# Reshaping an antibody against a NADAR domain-containing protein

We start with an antibody Fv, a pair of heavy and light variable domains, sitting across helices and loops of a NADAR domain-containing protein. Every structure and binding effect here comes from computation, with nothing measured.

The target: MKRNFKATYIPPSSPAPVSAPSSSSSSSSSSGPAASCASDGESVIKFYGARNANGCFSNFSAHPILLRGKQWPTTEHYFQAQKFAGTPMEETIRLADTPARAKKLGRSHKATRRADWEKVKDDYMYKCVLAKFSQHVSIRRTLLDTGDALLVEHTSADSYWGDGGDGSGKNMLGKILMRVRDELRGQQEPTNKAQKASRGTLVNKRNNDT

The starting design: VH: QVQLQQSGPELVRPGASVKMSCKASGYTSTYYYIHWVKQRPGQALEWIGMISLKKGSTTLNQKFRGKATLNVDKSSNTAYMQLSSLTSEDSAVYYCARAYRGLRYWGQGTTLTVSS VL: DIQMTQSPASLSASVGETVTITCRASENVDFMLTWYQQKQGKSPQLLVYNANKLREGVPSRFSGSGSGTQFSLKINSLQPEDFGGYFCQHRNKRPGTFGGGTKLEVK

Backbone model:
């Protein structure tokens, strides 16, 4: 299969996330909802549902992304629409008023999804999850603050993207989130961070402690 | 150019405790953990646990609960591991490592010999 | 704990040969598998992450493959510097356990 991945449209003015109004971010540890799960020596962070603890990891979270020259209300909208890329159904899903509606449309038997979907779905999920955490600063920080914890979509309703409730599922969304975390952490390596922070005036030659 | 410099070899008696160090140098993001790994000849490597350089929070392999204690000194960017109630089974090389797409940066190892 | 069974434990080969080392997980670890090389007296060095991604600087004669429970590290056209120890490790659950290792020796 031939991949036509077009890297790297990063909009010059990412919209600020329409984040929850966290007016008093007296944060219990900058990780927001995700961090509290690891404080007792636990190295596994479970999430399910945009309104629940760790909800920013859900594809339903209200974090719009810019991809392929269009704004997508959630990663769920983007993911479901790619089943029908290049057809009118793609736009119908993008304009769905909720991610639940987008999911319902994407799973409809009345539209013919692309024949190669099962081969490409992980790559499309990776792309939209990477875009989400790249374009939204506050949740990017939340994801990075999970450190090396395992991220698990904990639900009995899904054994491919989630853990199946009993841990028997593939947890592919959790694995993709950890892959994205690694990618974004790599952008924080000394050379990359020095380049972003301030070239010419700040030299990144020090240990963490300076 | 992350570097992890570990403390020197240790020769100790059974029943004693030992504390070894792992100093991170170069640029180290606050998002990284220091992992600890045990290597005995003829046996598979064993993951001992990890500690956050930022928060000091730890996760241990259950096998090492009661044996290993992990700490960090944030001001010197140094992770420590203490091993207690030493037996000959604790004789090994101990590595610290930093993860980035797997255990990517490794210290040089600290050799512990427990001998009467 | 997920058990990692690595085979063979010891392997003799000549420079120029192609060898394959395998690693089997007792549970599905999907793509969450890492390969390391360790030369005598040295720290392990990461070769392959996420089953089939080469670390920067690793020669292309190395390749990783597999997913789920069965994984392989292939070394084409062995060079003198390739002899040493090889280990797999999964990262799917805690603890991330290691295979027993393969000692690759010159014939």
């Amino acid at each position: 299969m031939k991949r036509n991945f077009k890297a790297t449209y990063i909009p010059p003015s990412s919209p600020a996330p329409v984040s929850a109004p966290s007016s008093s971010s007296s944060s219990s540890s900058s990780s927001g909802p995700a961090a509290s799960c690891a404080s007792d020596g636990e190295s596994v962070i479970k999430f399910y549902g945009a309104r629940n603890a760790n909800g920013c990891f859900s594809n339903f979270s209200a974090h719009p992304i810019l991809l392929r020259g269009k704004q997508w209300p959630t990663t769920e909208h983007y993911f479901q629409a790619q089943k029908f890329a290049g057809t009118p159904m793609e736009e119908t899903i993008r304009l769905a008023d909720t991610p639940a509606r987008a999911k319902k449309l994407g799973r409809s038997h009345k539209a013919t999804r692309r024949a190669d979907w099962e081969k490409v779905k992980d790559d499309y999920m990776y792309k939209c999850v990477l875009a989400k955490f790249s374009q939204h600063v506050s949740i990017r920080r939340t994801l990075l603050d999970t450190g090396d914890a395992l991220l698990v979509e904990h639900t009995s309703a899904d054994s491919y993207w989630g853990d199946g409730g009993d841990g028997s599922g593939k947890n592919m969304l959790g694995k993709i989130l950890m892959r994205v975390r690694d990618e974004l952490r790599g952008q924080q390596e000394p050379t990359n961070k020095a380049q972003k922070a301030s070239r010419g005036t700040l030299v990144n030659k020090r240990n963490n402690d300076t | 150019q992350v570097q992890l410099q570990q403390s020197g070899p240790e020769l100790v008696r059974p029943g004693a405790s030992v504390k070894m160090s792992c100093k991170a140098s170069g640029y180290t993001s606050t998002y990284y953990y220091i992992h600890w790994v045990k290597q005995r000849p003829g046996q598979a490597l064993e993951w001992i646990g990890m500690i956050s350089l930022k928060k000091g929070s730890t996760t241990l392999n259950q096998k090492f609960r009661g044996k290993a204690t992990l700490n960090v000194d944030k001001s010197s960017n140094t992770a420590y591991m203490q091993l207690s109630s030493l037996t000959s089974e604790d004789s090994a090389v101990y590595y610290c490592a930093r993860a980035y797409r797997g255990l990517r940066y490794w210290g040089q190892g600290t050799t512990l010999t427990v001998s009467s | 704990d997920i058990q990692m069974t690595q085979s063979p434990a010891s392997l003799s080969a000549s420079v120029g040969e192609t060898v394959t080392i395998t690693c089997r997980a007792s549970e599905n670890v999907d793509f969450m598998l890492t390969w390391y090389q360790q030369k005598q007296g040295k720290s392990p060095q990461l070769l392959v992450y996420n089953a089939n991604k080469l670390r920067e600087g690793v020669p292309s004669r190395f390749s990783g493959s597999g997913s789920g429970t069965q994984f392989s590290l292939k070394i084409n056209s062995l060079q003198p510097e390739d002899f040493g120890g090889y280990f797999c490790q999964h990262r799917n659950k805690r603890p991330g356990t290691f295979g027993g290792g393969t000692k690759l020796e010159v014939k």

Numbering runs sequentially along each chain, without an antibody scheme. I label antibody residues heavy or light; unlabelled ones are the target's.

The first two heavy loops gather around Asp145 and Asp148, while the third lies against the helix bearing Asp182, Glu183 and Arg185. The light chain meets Met172 and Lys175. We compare each mutant with the baseline, the best design so far.

## Methionine in place of heavy Tyr27, arginine in place of light Met32

The tyrosine rests against Glu189 and Pro190, and the original methionine against Lys175. The short version for this pair: much worse predicted binding. No reliable pose emerges. Arginine might repel Lys175, but we cannot separate the two swaps.

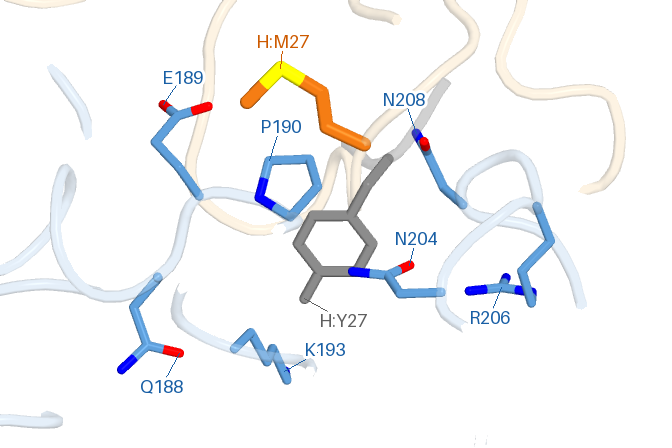
Methionine at heavy 27 near Glu189 and Pro190, overlaid on the earlier pose, with the old side chain gray, the new orange and target residues blue. Here and below, any dashes link polar atoms that lie close in one sampled model; a bond that most other predictions lack is treated as absent in the text.

## Lysine in place of heavy Tyr31

This ring lies against Leu144 and Asp145. For the lysine mutant, predicted binding is lower, and its placement is uncertain. Perhaps a long, charged chain covers Leu144 poorly, even with an acid next door.

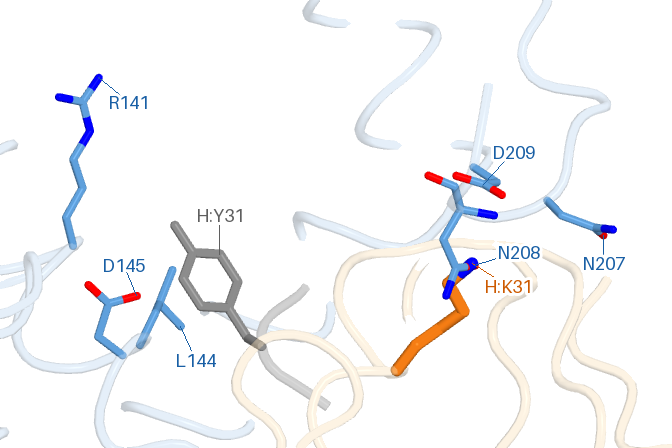
Lysine at heavy 31 near Leu144 and Asp145, overlaid on the earlier pose.

## Aspartate in place of heavy Tyr31, asparagine in place of light Asp30, valine in place of light Phe31

Heavy Tyr31 covers Leu144 and Asp145, light Asp30 forms a salt bridge with Lys175, and light Phe31 touches Met172 and Lys175. The expected effect on affinity is strongly detrimental. Without a trustworthy pose, I can only suggest causes: a lost charge pair, less hydrophobic cover, or repulsion from Asp145.

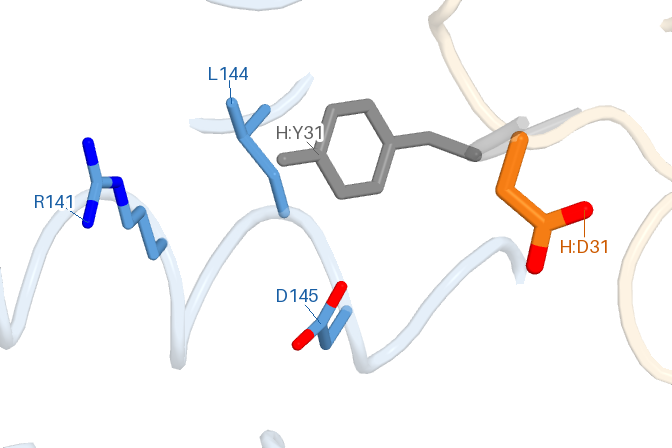
Aspartate at heavy 31 near Leu144 and Asp145, overlaid on the earlier pose.

## Proline in place of heavy Ala99

The alanine only grazes Asp148 and Arg185. This mutant is predicted to bind more weakly than the baseline. Its pose is unresolved; proline's rigid backbone may distort the third heavy loop.

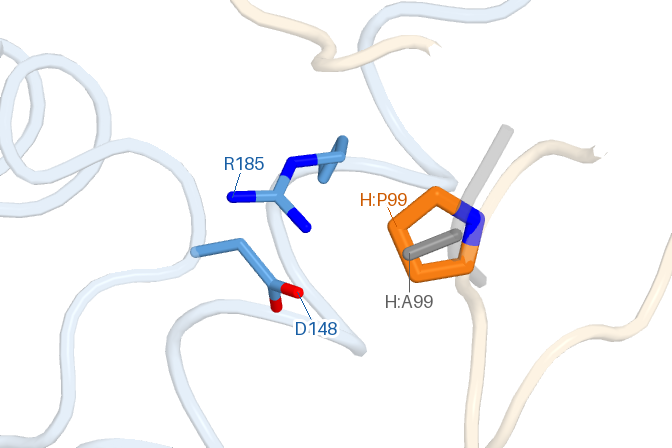
Proline at heavy 99, with Asp148 and Arg185.

## Aspartate in place of light Asn28

The asparagine just brushes Lys170. This mutant shows better predicted binding. The pose shifts and the aspartate forms a salt bridge with Lys170, so a nearly unchanged shape with a complementary charge probably explains the gain. This becomes our baseline.

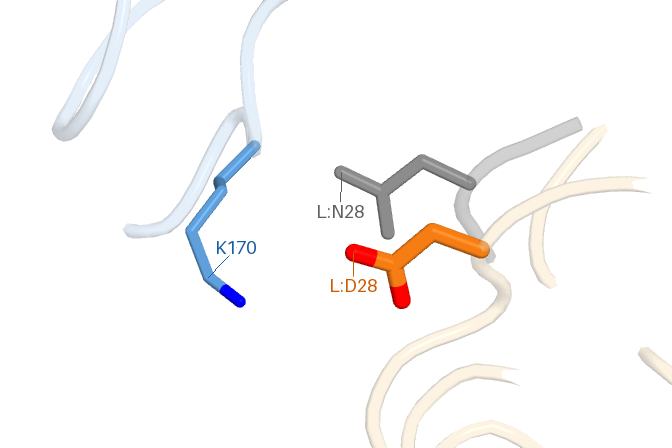
Aspartate at light 28, with Lys170.

## Serine in place of heavy Lys54, phenylalanine in place of light Met32, lysine in place of light Arg91

Heavy Lys54 pairs with Asp145, light Met32 leans on Lys175, and light Arg91 skims Leu150. In short, binding is expected to be much worse. No dependable pose appears. Serine cannot keep the salt bridge, though either light swap could also contribute.

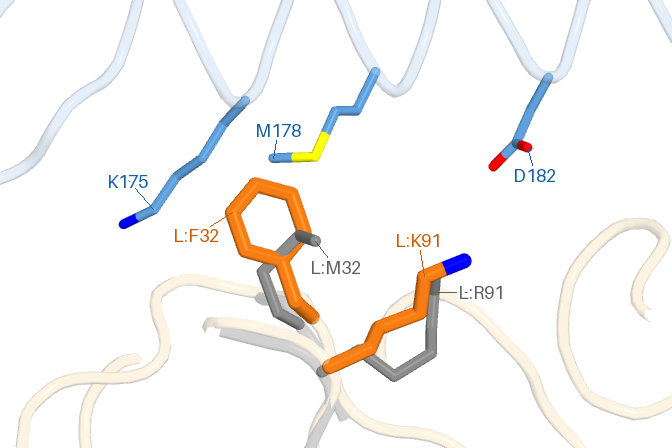
Phenylalanine at light 32 and lysine at light 91, overlaid on the earlier pose, with Lys175, Met178 and Asp182.

## Asparagine in place of heavy Tyr31, aspartate in place of heavy Tyr33

In our baseline, the first ring meets Leu144 and Asp145, the second Gly147. For this pair, computed binding is higher.

The antibody resettles. Heavy Asn31 keeps the Leu144 contact and hydrogen-bonds to Asp145, while its backbone bonds to Arg185. Heavy Asp33 nestles against Gly147 and Asp148, making hydrogen bonds involving both partners' backbones. These bonds plausibly outweigh having two aspartates so close. We carry both swaps forward, unable to divide the credit.

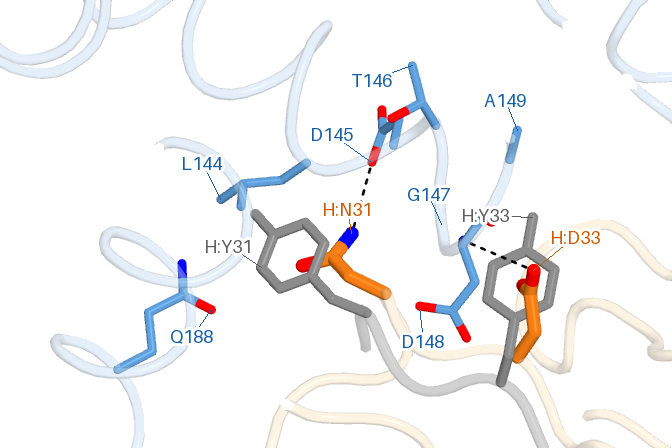
Asparagine at heavy 31 and aspartate at heavy 33, with the stretch from Leu144 to Ala149.

## Threonine in place of heavy Lys55, isoleucine in place of heavy Tyr100, asparagine in place of light Lys93

The heavy and light lysines hydrogen-bond to the backbones of Asp145 and Gly167, respectively. The tyrosine spans Asp182, Arg185 and Gly186. The predicted effect on affinity is sharply detrimental.

In a shifted pose, both lysine bonds vanish, isoleucine reaches only Arg185, and heavy Asn31 loses Leu144. The shorter side chains may leave too few anchors.

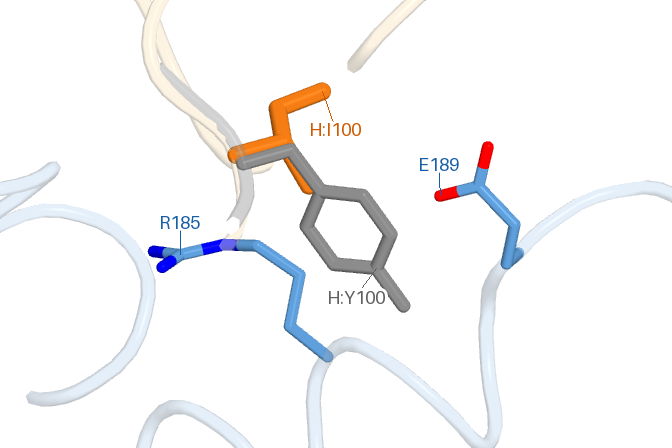
Isoleucine at heavy 100 with Arg185 and Glu189, the old binder overlaid on the new pose.

## Threonine in place of heavy Leu53

This leucine has no lasting target contact. The mutant is expected to bind about as strongly as the baseline. Threonine makes no steady contact either. As the pose moves, small packing gains elsewhere may offset the loss of heavy Asn31's backbone bond to Arg185. We keep leucine.

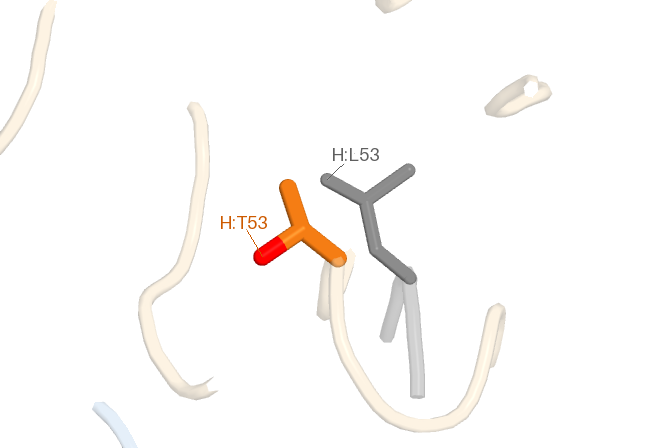
Threonine at heavy 53, with no target residue close enough to draw.

## Arginine in place of heavy Asp33, lysine in place of heavy Arg104, arginine in place of light Glu56

Of these, only heavy Asp33 engages the target, at Gly147 and Asp148. The mutant shows far poorer predicted binding.

Heavy Arg33 does form a salt bridge with Asp148, but the pose moves, and the snug contacts there go, along with heavy Asn31's hold on Leu144. The other replacements make little or no contact. Fit may matter more here than opposite charge.

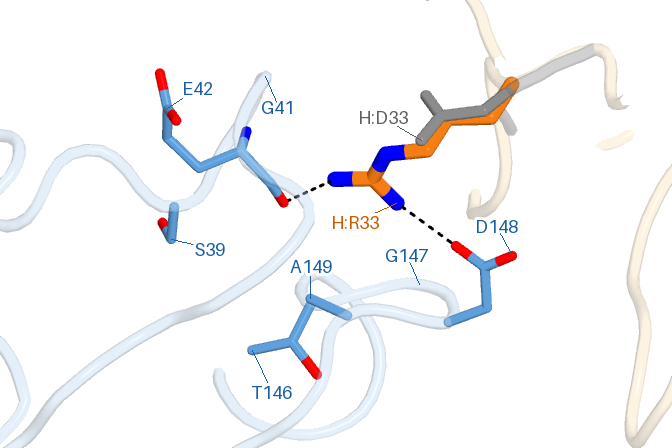
Arginine at heavy 33 with Glu42, Gly147 and Asp148, the old binder overlaid on the new pose.

## Leucine in place of heavy Thr58, methionine in place of light Arg94, histidine in place of light Pro95

Light Arg94 bonds to the Asp148 backbone and lies against Leu150; the others have no steady contact. The short version: binding is predicted to be far weaker.

The antibody shifts, and methionine meets Val44 instead. Light Arg91 picks up a bond to the Asp148 backbone, apparently without compensating. Removing the proline may also reshape the loop.

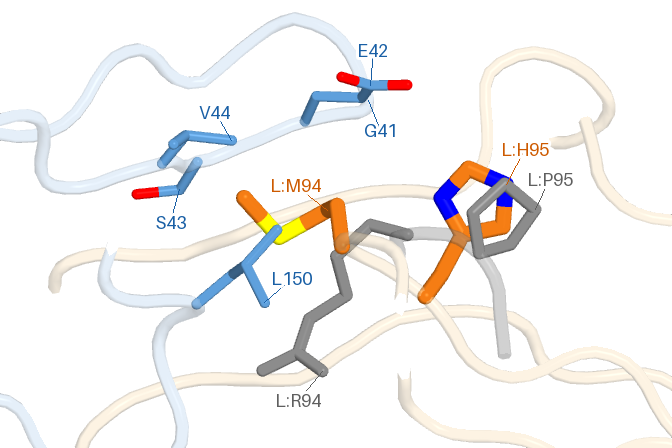
Methionine at light 94 and histidine at light 95 with Val44 and Leu150, the old binder overlaid on the new pose.

## Phenylalanine in place of heavy Lys55, lysine in place of heavy Arg101, tyrosine in place of light Asn92

Heavy Lys55 bonds to the Asp145 backbone, heavy Arg101 touches Asp182 and pairs with Glu183, and light Asn92 bonds to Lys175. For this trio, predicted binding is much lower. No convincing pose forms, possibly because three polar contacts are disturbed at once.

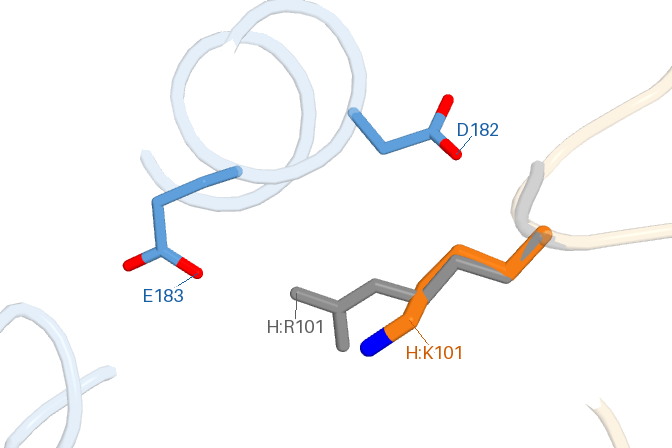
Lysine at heavy 101 near Asp182 and Glu183, overlaid on the earlier pose.

## Phenylalanine in place of heavy Ala99, glutamine in place of heavy Tyr100, aspartate in place of heavy Arg104

The alanine grazes Asp148 and Arg185, the tyrosine covers Asp182, Arg185 and Gly186, and the arginine has no steady partner. The expected effect on affinity is beneficial.

Heavy Phe99 presses against Asp148, and its backbone bonds to Arg185. Heavy Gln100 hydrogen-bonds to Arg185 and the Asp182 backbone, while heavy Asp104 stays out of contact. Filling space and adding polar bonds plausibly help, though no swap is isolated. All three join the baseline.

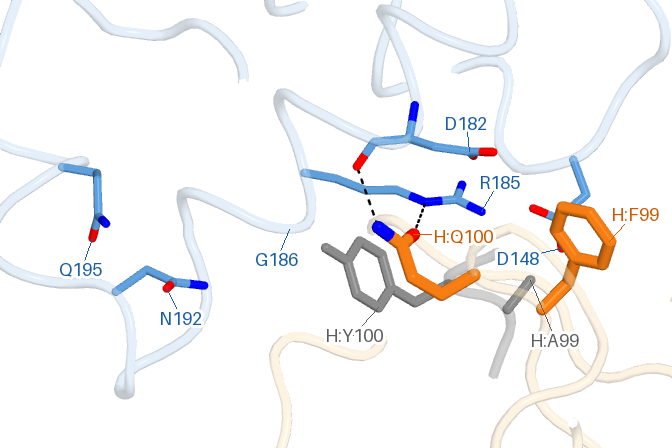
Phenylalanine at heavy 99 and glutamine at heavy 100, with Asp148, Asp182 and Arg185.

## Phenylalanine in place of heavy Asp33, arginine in place of heavy Lys55

These residues bond to the backbones of Asp148 and Asp145, respectively. The mutant is predicted to bind far more weakly than the baseline.

Phenylalanine settles on Gly41 and Gly147, arginine pairs with Asp40, and heavy Lys54 loses its Asp145 salt bridge. The antibody seems to slide away from its better contacts.

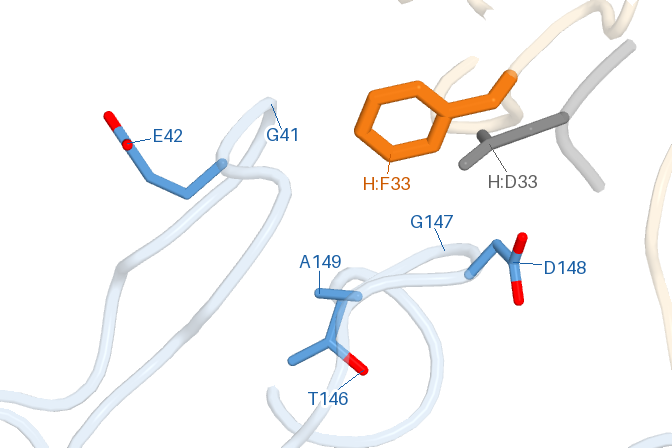
Phenylalanine at heavy 33, with Gly41, Gly147 and Asp148.

## Lysine in place of heavy Tyr32, serine in place of heavy Asp33, glycine in place of heavy Lys55

The tyrosine lies against Arg185 and bonds to Glu189; the other two hold the Asp148 and Asp145 backbones. This mutant shows much poorer modelled binding.

Neither the new lysine nor serine keeps a steady contact, and the shifted pose breaks heavy Lys54's salt bridge. So many losses probably explain the drop, and suggest that small size alone is insufficient at heavy 33.

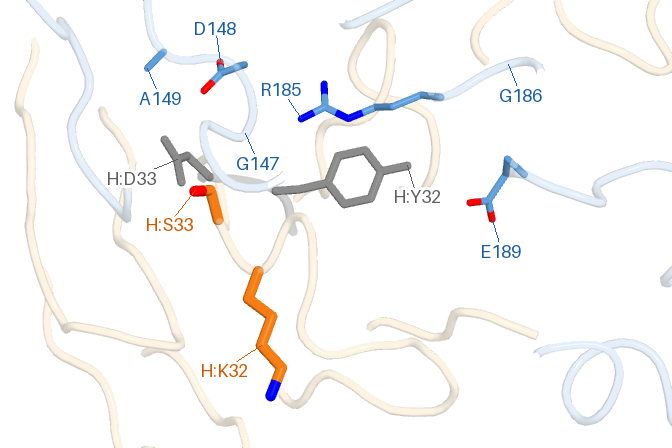
Serine at heavy 33 and lysine at heavy 32, with Asp148, Arg185 and Glu189.

## What this target wants

Our best design carries light Asp28 and heavy Asn31, Asp33, Phe99, Gln100 and Asp104. Its modelled interface is confident, and its predicted binding is far better than at the start.

Its sequence: VH: QVQLQQSGPELVRPGASVKMSCKASGYTSTNYDIHWVKQRPGQALEWIGMISLKKGSTTLNQKFRGKATLNVDKSSNTAYMQLSSLTSEDSAVYYCARFQRGLDYWGQGTTLTVSS VL: DIQMTQSPASLSASVGETVTITCRASEDVDFMLTWYQQKQGKSPQLLVYNANKLREGVPSRFSGSGSGTQFSLKINSLQPEDFGGYFCQHRNKRPGTFGGGTKLEVK

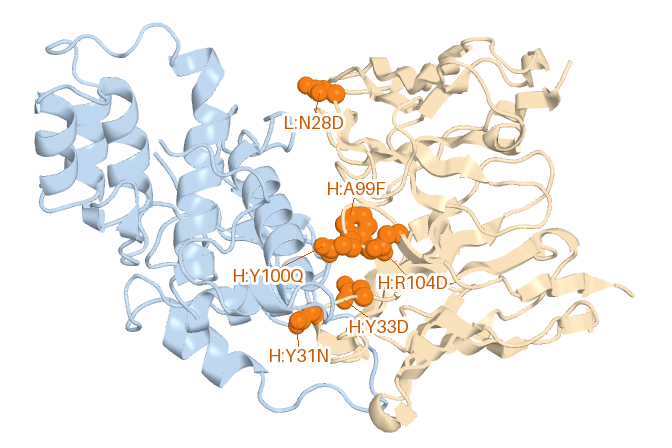
The final complex, target pale blue and binder pale orange, with changed side chains as orange spheres.

The predictions favor compact, hydrogen-bonding residues at heavy 31 and 33, facing the stretch from Leu144 to Asp148. Around them, they favor keeping heavy Lys54 and Lys55 at Asp145, and heavy His35 and light Arg94 at Asp148. Along the helix, the preferred set is aromatic heavy Tyr32 and Phe99, polar heavy Gln100, and positive heavy Arg101 opposite Glu183.

Facing Lys170 and Lys175, they favor acids at light 28 and 30, although in the final model light Asp30 supplies both salt bridges. Light Phe31 and Met32 provide packing beside them, and light Asn92 a hydrogen bond.

They disfavor lysine at heavy 31 and proline at heavy 99. Less certainly, since those swaps come in groups, they disfavor bulk at heavy 33 and giving up established backbone bonds for a new salt bridge.